# A minibinder for a polymerase beta nucleotidyltransferase domain protein

The target is the polymerase beta nucleotidyltransferase domain-containing protein from Pseudomonadota.

Target sequence: MNIEDMKNAVAKWAVTEPIIRKAYVFGSRVRGTHKPNSDLDVAVEIYTLLGDENPLTTWICEAQRLKASIAGIVPMIIDLYWYGGAIETPCVHAGLQDGNIMVFDAEAALPT

Starting minibinder sequence: MRVRLTPEEQRIVDEAVRFMSDPRYPIARDDDEIIRAVKSRFARLGDPEAADEVLEFVREARRRRR

Here is the predicted structure of the unmutated complex.
């Protein structure tokens, strides 16, 4: 599966999940340092669900559902990460800075 | 008498433990904050007995992963 097919599959998944604000592919497959069987690293920014105090609460409580849904759509092993910015998620932030492709933006079509 | 988690609650506990344990995940928050987040969701799911015991469920889940 090439990088364009991976991007399209992740975007197709993200469209089906209303809590996803943005989705990125990153890691060794984006940097070109991967092995043939490497996982695909995916990071998501999420909305905070009504009733949750913060995005961390939403992530902890929704992550397994999200991981199951992406596994049903994307035909490869996914490492799915929450991205909450440089302060909340510094390790994921560093990974994105090393090379990422944004594959979905829920707000890209919204009028300003 | 031991409180039993629903499948949804068990998945949430398992993810909390994974989040606490994975060096690739964000580390800006401490374990207590994660435990409070799970307690809050269990209470809103209508399971205050499970919410009261989240720390013990997390401890048990961590032992199983080691």
């Amino acid at each position: 599966m090439n990088i364009e097919d991976m991007k399209n599959a992740v975007a197709k998944w993200a469209v089906t999940e209303p809590i996803i604000r943005k989705a990125y592919v990153f890691g060794s497959r984006v940097r070109g340092t991967h092995k043939p069987n490497s996982d695909l690293d995916v990071a998501v920014e999420i909305y905070t669900l009504l009733g949750d105090e913060n995005p961390l609460t939403t992530w902890i409580c929704e992550a397994q559902r999200l991981k199951a849904s992406i596994a049903g759509i994307v035909p490869m092993i996914i490492d799915l990460y929450w991205y909450g910015g440089a302060i909340e998620t510094p390790c994921v932030h560093a990974g994105l800075q090393d090379g990422n492709i944004m594959v979905f933006d829920a707000e890209a079509a919204l009028p300003t | 008498m031991r409180v039993r988690l629903t499948p949804e609650e068990q998945r949430i506990v398992d993810e909390a433990v994974r989040f606490m344990s994975d060096p690739r995940y964000p580390i800006a928050r401490d374990d207590d904050e994660i435990i409070r987040a799970v307690k809050s969701r269990f209470a809103r799911l209508g399971d205050p007995e499970a919410a009261d015991e989240v720390l013990e469920f997390v401890r048990e889940a961590r032992r199983r992963r080691r």

Every structure and binding outcome below is computed by a model, not measured, so real experiments could disagree.

## The connecting loop and the face of helix 2

Problem: Suppose Y25F, I27M and V38E are introduced together into the parent sequence, meaning the best design so far, which here is the starting one. Y25 and I27 sit in the binder's loop between its two helices. Y25 lightly meets the target's Y81 and W82, and I27 grazes the target's P90. V38, in helix 2, just reaches the target's I60. What happens to binding?

Solution: It probably weakens, and by a large margin in the prediction. The model no longer settles on a dependable placement for the binder, so no new contacts can be read. One possible reason is that V38E puts a charge beside the greasy I60, but the three mutations come together and none can be singled out.

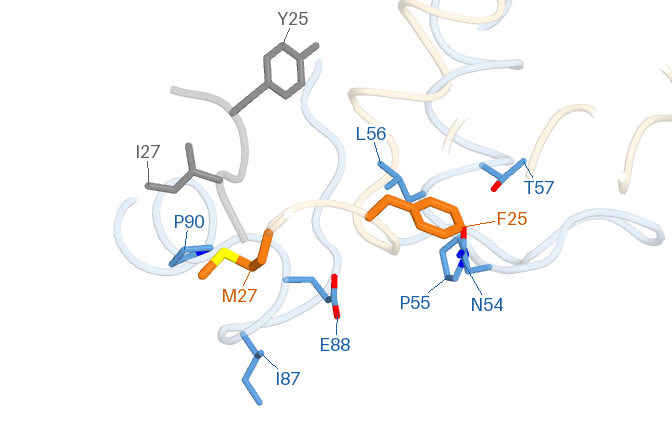
Close-up of Y25F and I27M, with the variant laid onto the earlier design's pose; old side chains are gray, new ones orange, and the target's N54, P55, L56, T57, I87, E88 and P90 blue. Each close-up shows one of several predicted models, with close polar atoms joined by dashes; only those that persist from model to model count as bonds in the text.

Problem: Next comes a mutant with R11L, P23F and R29E. In the parent sequence, R11 on helix 1 rests against the target's Q64, and P23 in the loop skims the target's C91. R29, also in the loop, lies along the target's L56 and forms a salt bridge with its E88. Is this variant a stronger or weaker binder than the parent?

Solution: Weaker, and much so by prediction. Again the modelled complex has no trustworthy arrangement. R29E likely contributes, since it replaces a positive charge facing E88 with a negative one, which should repel. The shares of R11L and P23F remain unknown.

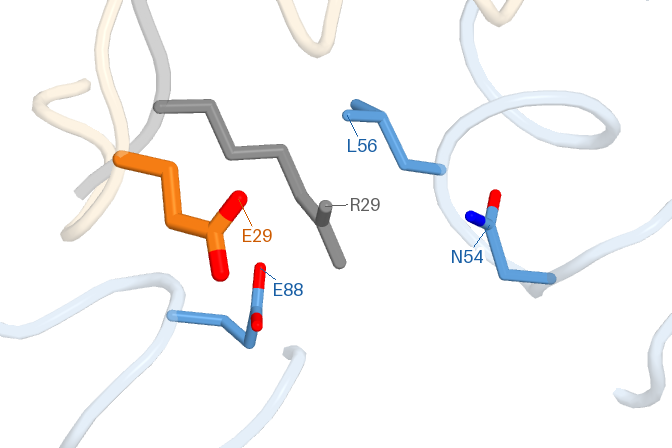
Close-up of R29E, with the target's N54, L56 and E88.

Problem: Imagine a binder that differs from the parent sequence only by R36H. R36 is on helix 2 and has no lasting contact with the target. How does its affinity compare?

Solution: The predicted affinity is comparable, roughly unchanged. H36 does gain a hydrogen bond to the target's E53. A single polar contact at this spot may simply be worth little by itself.

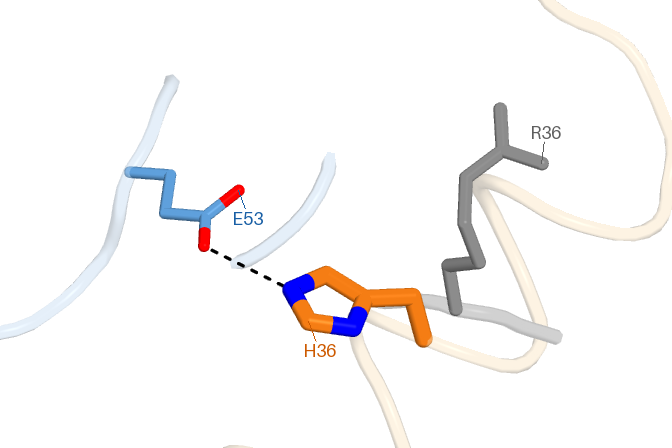
Close-up of R36H, with the target's E53.

## From the middle of helix 1 to the loop

Problem: Now take E15T alone, in the same parent sequence. E15 is on helix 1, where it lies against the target's I60 and A63, hydrogen-bonds to Q64 and forms a salt bridge with K67. Does this mutation push the binder's affinity up or down?

Solution: Down, and steeply, according to the prediction. The model cannot place this mutant reliably, so T15 has no contacts to report. The likely reason is charge: threonine is neutral and shorter, and cannot replace glutamate's salt bridge with K67.

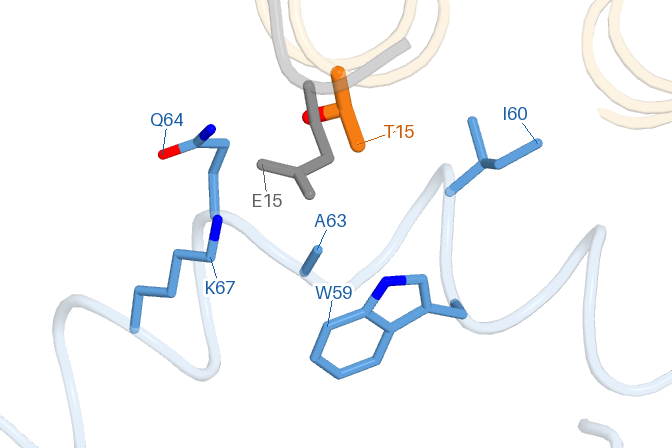
Close-up of E15T, with the target's W59, I60, A63, Q64 and K67.

Problem: R36H returns, this time with I27P. In the parent sequence, still the starting design, I27 in the loop only grazes the target's P90, and R36 on helix 2 holds nothing steadily. Is the double mutant worth pursuing for binding?

Solution: Yes, it is predicted to bind better, and it becomes the new parent sequence. P27 itself only skims the target's E88, while H36 again hydrogen-bonds to E53. Nearby, the binder's R24 gains a salt bridge with the target's D41, and Y25 now lies against F26 and C91. Since R36H alone changes little, the gain appears to need I27P, perhaps because proline stiffens the loop.

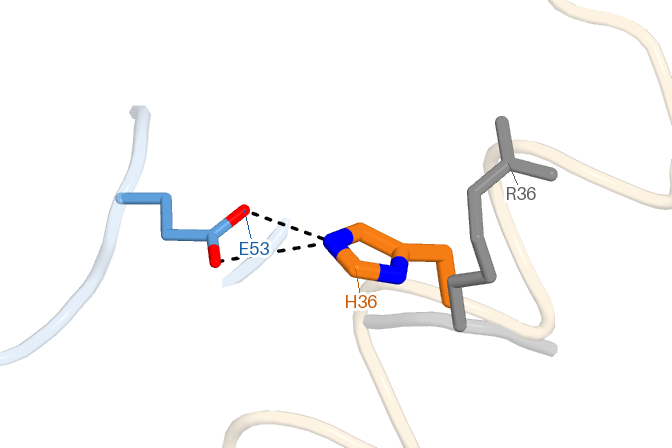
Close-up of R36H, with the target's E53.

Problem: Suppose Y25L and E33L are introduced into this new parent, which carries P27 and H36. Y25 now nestles among the target's F26, Y81, C91 and V92. E33, at the start of helix 2, has only a light contact with the target's L56. What happens to binding?

Solution: It probably weakens greatly. The predicted complex loses any reliable placement. Leucine has no aromatic ring to set beside F26 and Y81, which may matter here, but E33L changes at the same time and the two effects cannot be separated.

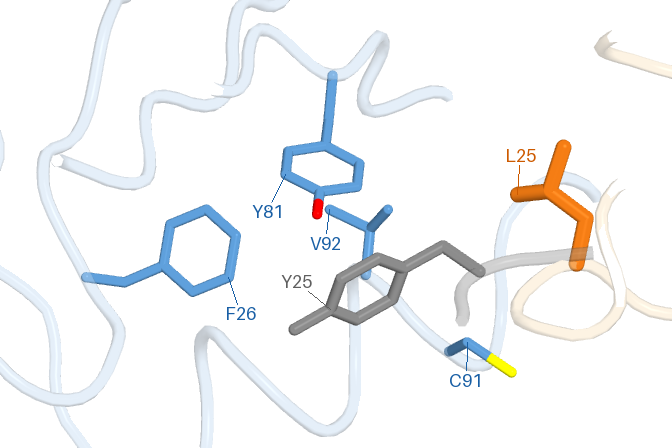
Close-up of Y25L, with the target's F26, Y81, C91 and V92.

Problem: E15T can also be asked of this parent sequence. Here the binder's E15 lies against the target's A63 and keeps its salt bridge with K67. Is the variant a stronger or weaker binder?

Solution: Weaker, again by a wide margin in the prediction. This time the model does show a contact, with T15 resting against the target's I60, but the salt bridge to K67 is gone. A neutral side chain leaves that lysine unpaired, which probably accounts for at least part of the loss.

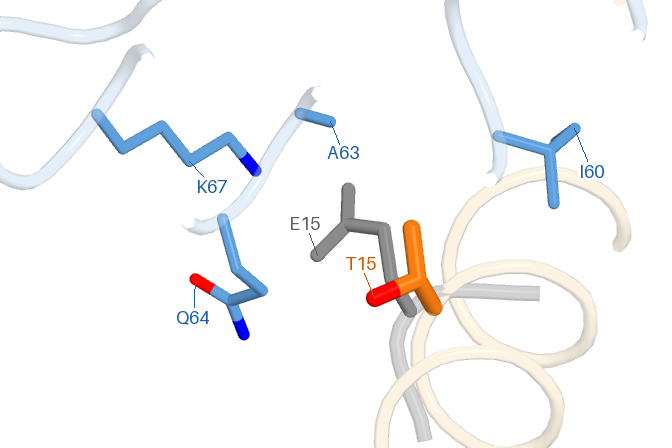
Close-up of E15T, with the target's I60, A63, Q64 and K67.

## Helix 1 and the end of the loop

Problem: Imagine a binder that differs from the parent sequence by R11A, D14E and R29I. R11, on helix 1, rests against the target's Q64, and D14 nearby has no steady partner. R29, in the loop, lies against the target's L56 and E88 and forms a salt bridge with E88. How does its affinity compare?

Solution: Higher than the parent's, by prediction, so all three mutations are carried forward. A11 still rests against Q64, and E14 just reaches the same residue. I29 gives up the salt bridge but lies against L56, W82 and E88. The binder's E15 also gains contact with I60 and a hydrogen bond to W59, while A28 loses its contact with E88. A greasy side chain plausibly suits L56 and W82, though the gain belongs to the trio.

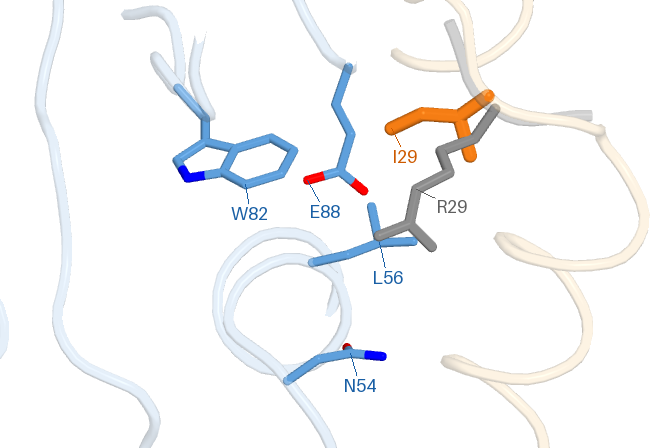
Close-up of R29I, with the target's N54, L56, W82 and E88.

Problem: The next mutant combines I29R with D47N. In the parent sequence, I29 lies against the target's L56, W82 and E88, while D47, in a loop after helix 2, has no steady contact. Does this pair push affinity up or down?

Solution: Down, and far down, in the model's estimate. R29 recovers a salt bridge with E88 and stays against L56, but no longer meets W82. N47 touches nothing lasting, as before. Elsewhere the binder's F19 loses I60, R24 loses its salt bridge with D41, and Y25 loses F26. Losing greasy contact with W82 may cost more than the charge pair returns, though D47N is not ruled out.

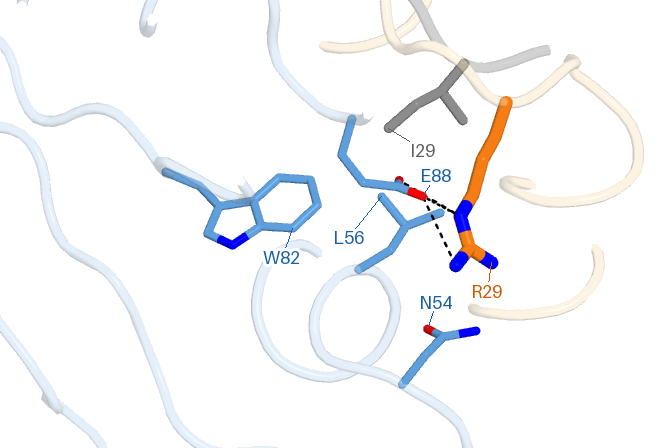
Close-up of I29R, with the target's N54, L56, W82 and E88.

Problem: What about A28E on its own? The binder's A28, in the loop, rests against the target's P90, and its backbone hydrogen-bonds with the backbone of E88. Is this variant worth pursuing for binding?

Solution: No, it is predicted to bind much worse. E28 only brushes the target's I87, and the backbone bond with E88 disappears. The binder's R24 gains contact and a hydrogen bond with Y81 but loses its salt bridge with D41, and Y25 lets go of F26 and C91. The likely reason is that glutamate is bulkier than alanine and brings a negative charge close to the negative E88.

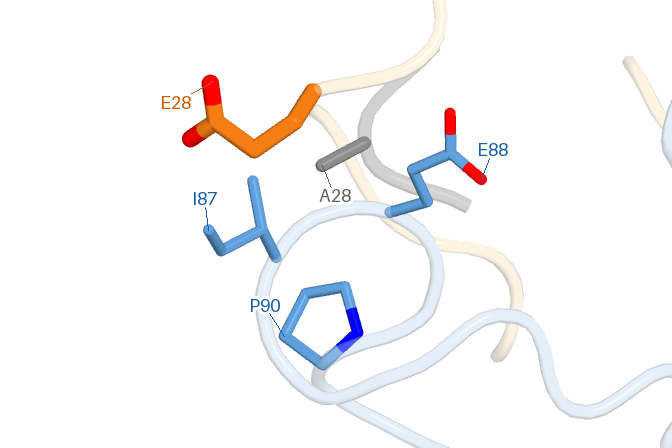
Close-up of A28E, with the target's I87, E88 and P90.

Problem: Suppose E14D, I29R and H36R are introduced together into the parent sequence. On helix 1, E14 lightly touches the target's Q64. In the loop, I29 lies against L56, W82 and E88. On helix 2, H36 hydrogen-bonds to E53. What happens to binding?

Solution: It would likely fall sharply, on the model's reckoning. D14 still only skims Q64, R29 again trades W82 for a salt bridge with E88, and R36 merely grazes E53. The binder also loses R24's salt bridge with D41, I34's contact with I60, and R44's hydrogen bond to the backbone of L50. Arginine's charge seems a poor substitute for isoleucine beside W82, but three mutations share this result.

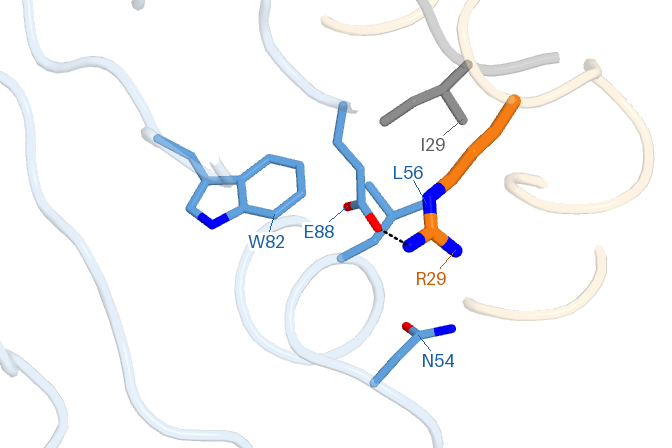
Close-up of I29R, with the target's N54, L56, W82 and E88.

## Both ends of helix 1, the loop and helix 2

Problem: Consider Q10E alone. Q10 is near the start of the binder's helix 1 and has no steady contact with the target. Is the variant stronger or weaker than the parent sequence?

Solution: Stronger, by prediction, and E10 joins the parent sequence. Yet E10 touches nothing steadily either. The visible change is on helix 2, where the binder's E33 now lies against the target's L56, with its negative charge close to that of E88. These contacts do not explain the improvement.

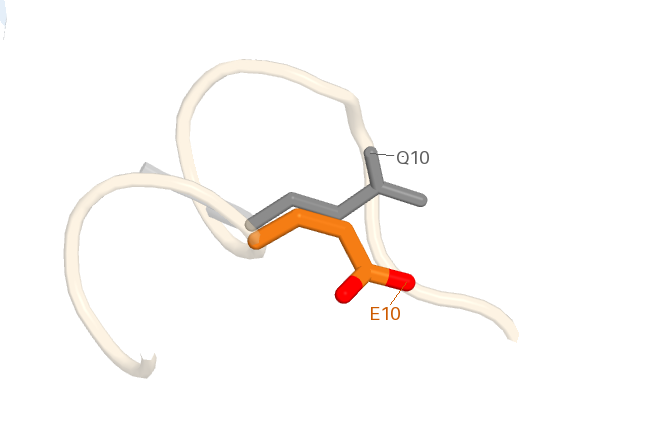
Close-up of Q10E, with no target residue close enough to be drawn.

Problem: Imagine a binder that differs from this parent by E15T and A37S. E15 now touches the target's I60 and A63, hydrogen-bonds to W59 and Q64, and forms a salt bridge with K67. A37, on helix 2, rests against the target's T57. How does the affinity compare?

Solution: Much lower than the parent's, as predicted. No dependable pose emerges, so neither T15 nor S37 has contacts to describe. The lost negative charge opposite K67 is a probable cause, while the effect of A37S stays unknown.

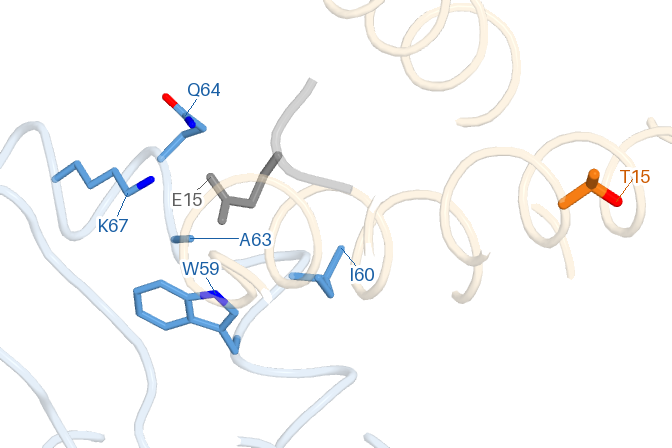
Close-up of E15T, with the variant laid onto the earlier design's pose and the target's W59, I60, A63, Q64 and K67.

Problem: F19M and Y25L now arrive together. F19, towards the end of the binder's helix 1, lies against the target's L56, W59, I60 and W82. Y25, in the loop, meets F26, Y81, C91 and V92. Do these mutations push affinity up or down?

Solution: Down, and strongly, in the prediction. M19 keeps L56, W59 and I60 but not W82, and L25 holds nothing steadily. The binder's R24 loses its salt bridges with D41 and D79, though it now touches C91. P26 shifts from C91 to E88, and E14 settles against Q64. Two aromatic rings vanish from a site rich in aromatic residues, a likely handicap, but this mutant cannot divide the blame.

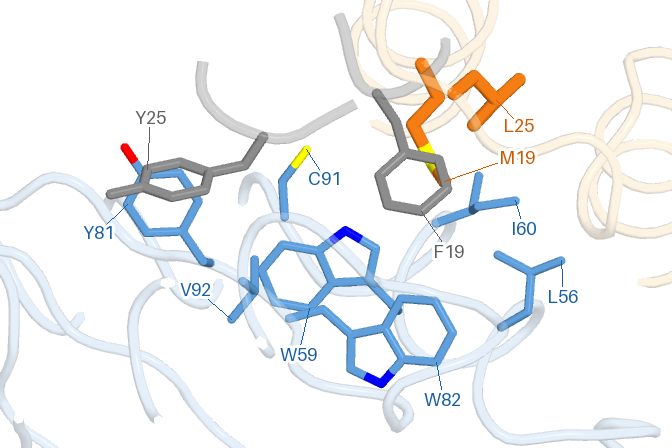
Close-up of F19M and Y25L, with the target's L56, W59, I60, Y81, W82, C91 and V92.

Problem: F19M can be viewed by itself. In the parent sequence, F19 touches the target's L56, W59, I60 and W82. Is the single mutant worth pursuing for binding?

Solution: No, it is expected to bind much worse. Curiously, M19 still lies against all four residues, and the binder gains contacts from E14 to Q64, E15 to W59 and H36 to E53. The contact list therefore does not show the loss. Perhaps methionine, being flexible and not aromatic, is a poorer partner for the two tryptophans.

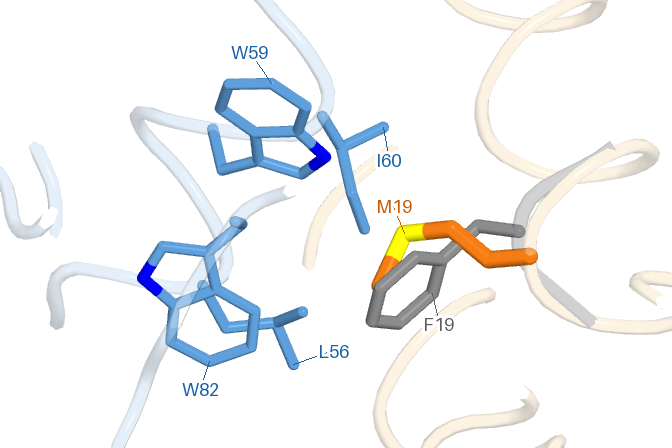
Close-up of F19M, with the target's L56, W59, I60 and W82.

Problem: Suppose E15T, F19M and Y25L are all introduced into the parent sequence. E15 has its salt bridge with the target's K67, hydrogen bonds to W59 and Q64, and contact with I60 and A63. F19 covers L56, W59, I60 and W82, and Y25 sits among F26, Y81, C91 and V92. What happens to binding?

Solution: It probably weakens severely. T15 keeps I60 and a hydrogen bond to Q64, M19 keeps only I60, and L25 has no steady contact. The binder's R24 also loses D41 and D79, and P26 loses C91. One charge and two aromatic rings go at once, which fits the predicted drop without ranking the three mutations.

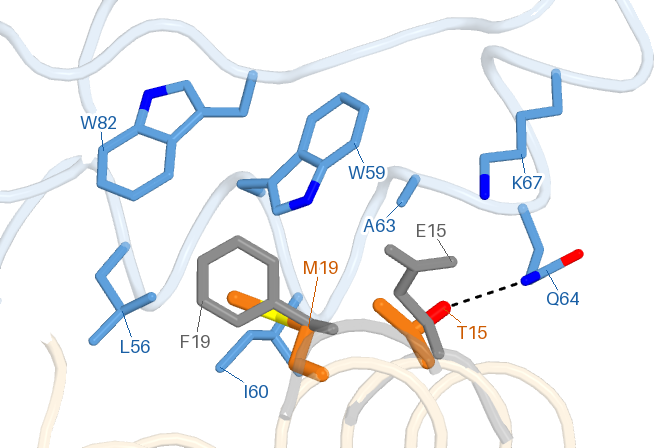
Close-up of E15T and F19M, with the target's L56, W59, I60, A63, Q64, K67 and W82.

Problem: Another mutant joins E15T and Y25L with P26A. The parent's E15 and Y25 make the contacts just described, and P26, beside Y25 in the loop, rests against the target's C91. Is it a stronger or weaker binder?

Solution: Weaker, and again much weaker by prediction. T15 retains I60 and the hydrogen bond to Q64, L25 retains only Y81, and A26 lightly grazes W82, E88 and T89. The missing salt bridge with K67 is a likely factor. The part played by P26A cannot be isolated.

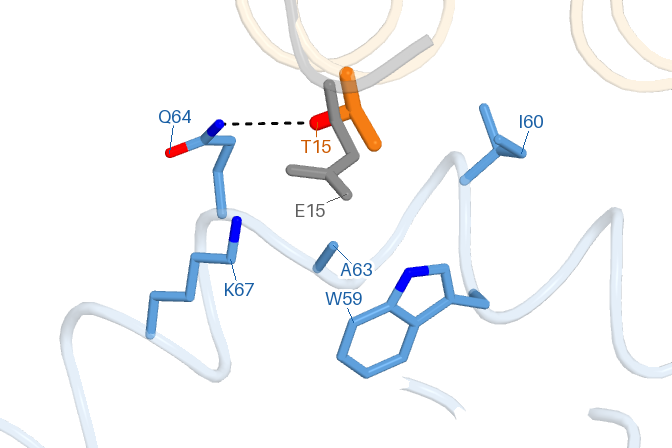
Close-up of E15T, with the target's W59, I60, A63, Q64 and K67.

Problem: Finally, imagine a binder that differs from the parent sequence by E15S and H36T. E15 has the same set of partners around the target's K67, and H36, on helix 2, hydrogen-bonds to E53. How does its affinity compare?

Solution: Far lower than the parent's, in the model's view. The placement is unreliable, so S15 and T36 show no usable contacts. Serine, like threonine, is small and uncharged, so it probably fails K67 in the same way. H36T may add to the loss.

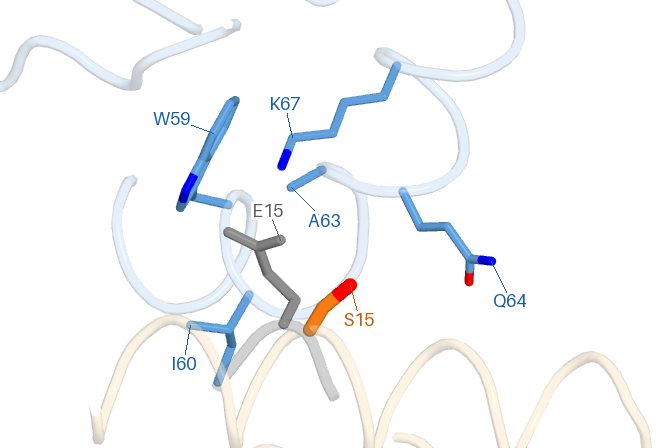
Close-up of E15S, with the target's W59, I60, A63, Q64 and K67.

The best design overall is therefore the parent sequence that gained Q10E. It carries Q10E, R11A, D14E, I27P, R29I and R36H, and is predicted to bind far better than the starting design.

Final minibinder sequence: MRVRLTPEEEAIVEEAVRFMSDPRYPPAIDDDEIIHAVKSRFARLGDPEAADEVLEFVREARRRRR

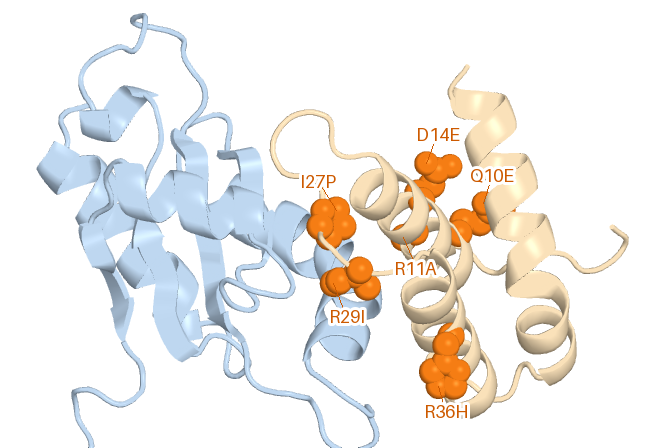
The whole final complex, with the target pale blue, the binder pale orange, and side chains that differ from the start as orange spheres.

## What this target wants from a binder

The predictions favor a long, negative side chain at position 15, facing the target's K67. E15T alone is much worse in two different parents, and every other mutant lacking E15 also fares badly. Position 19 favors an aromatic ring among L56, W59, I60 and W82, since F19M alone is costly even with its contacts kept.

In the loop, Y25 appears valuable beside F26, Y81, C91 and V92, but its replacements always come with other mutations, so that lesson is less certain. Position 28 favors something small: A28E alone is much worse. Position 29 seems to favor a greasy side chain near L56 and W82. R29I arrives within an improving trio and I29R within two failing mutants, so this is suggestive rather than isolated. Proline at 27 looks helpful, at least alongside H36, whereas H36 alone changes little.

The binder's R24, R41 and R44 form salt bridges with the target's acidic D41, D79, D52 and E62. These arginines are never mutated here, so keeping them is sensible but untested. Q10E helps for reasons the contacts do not reveal.

What to avoid, on these predictions, is a neutral residue opposite K67, a non-aromatic one at position 19, and added negative charge near E88.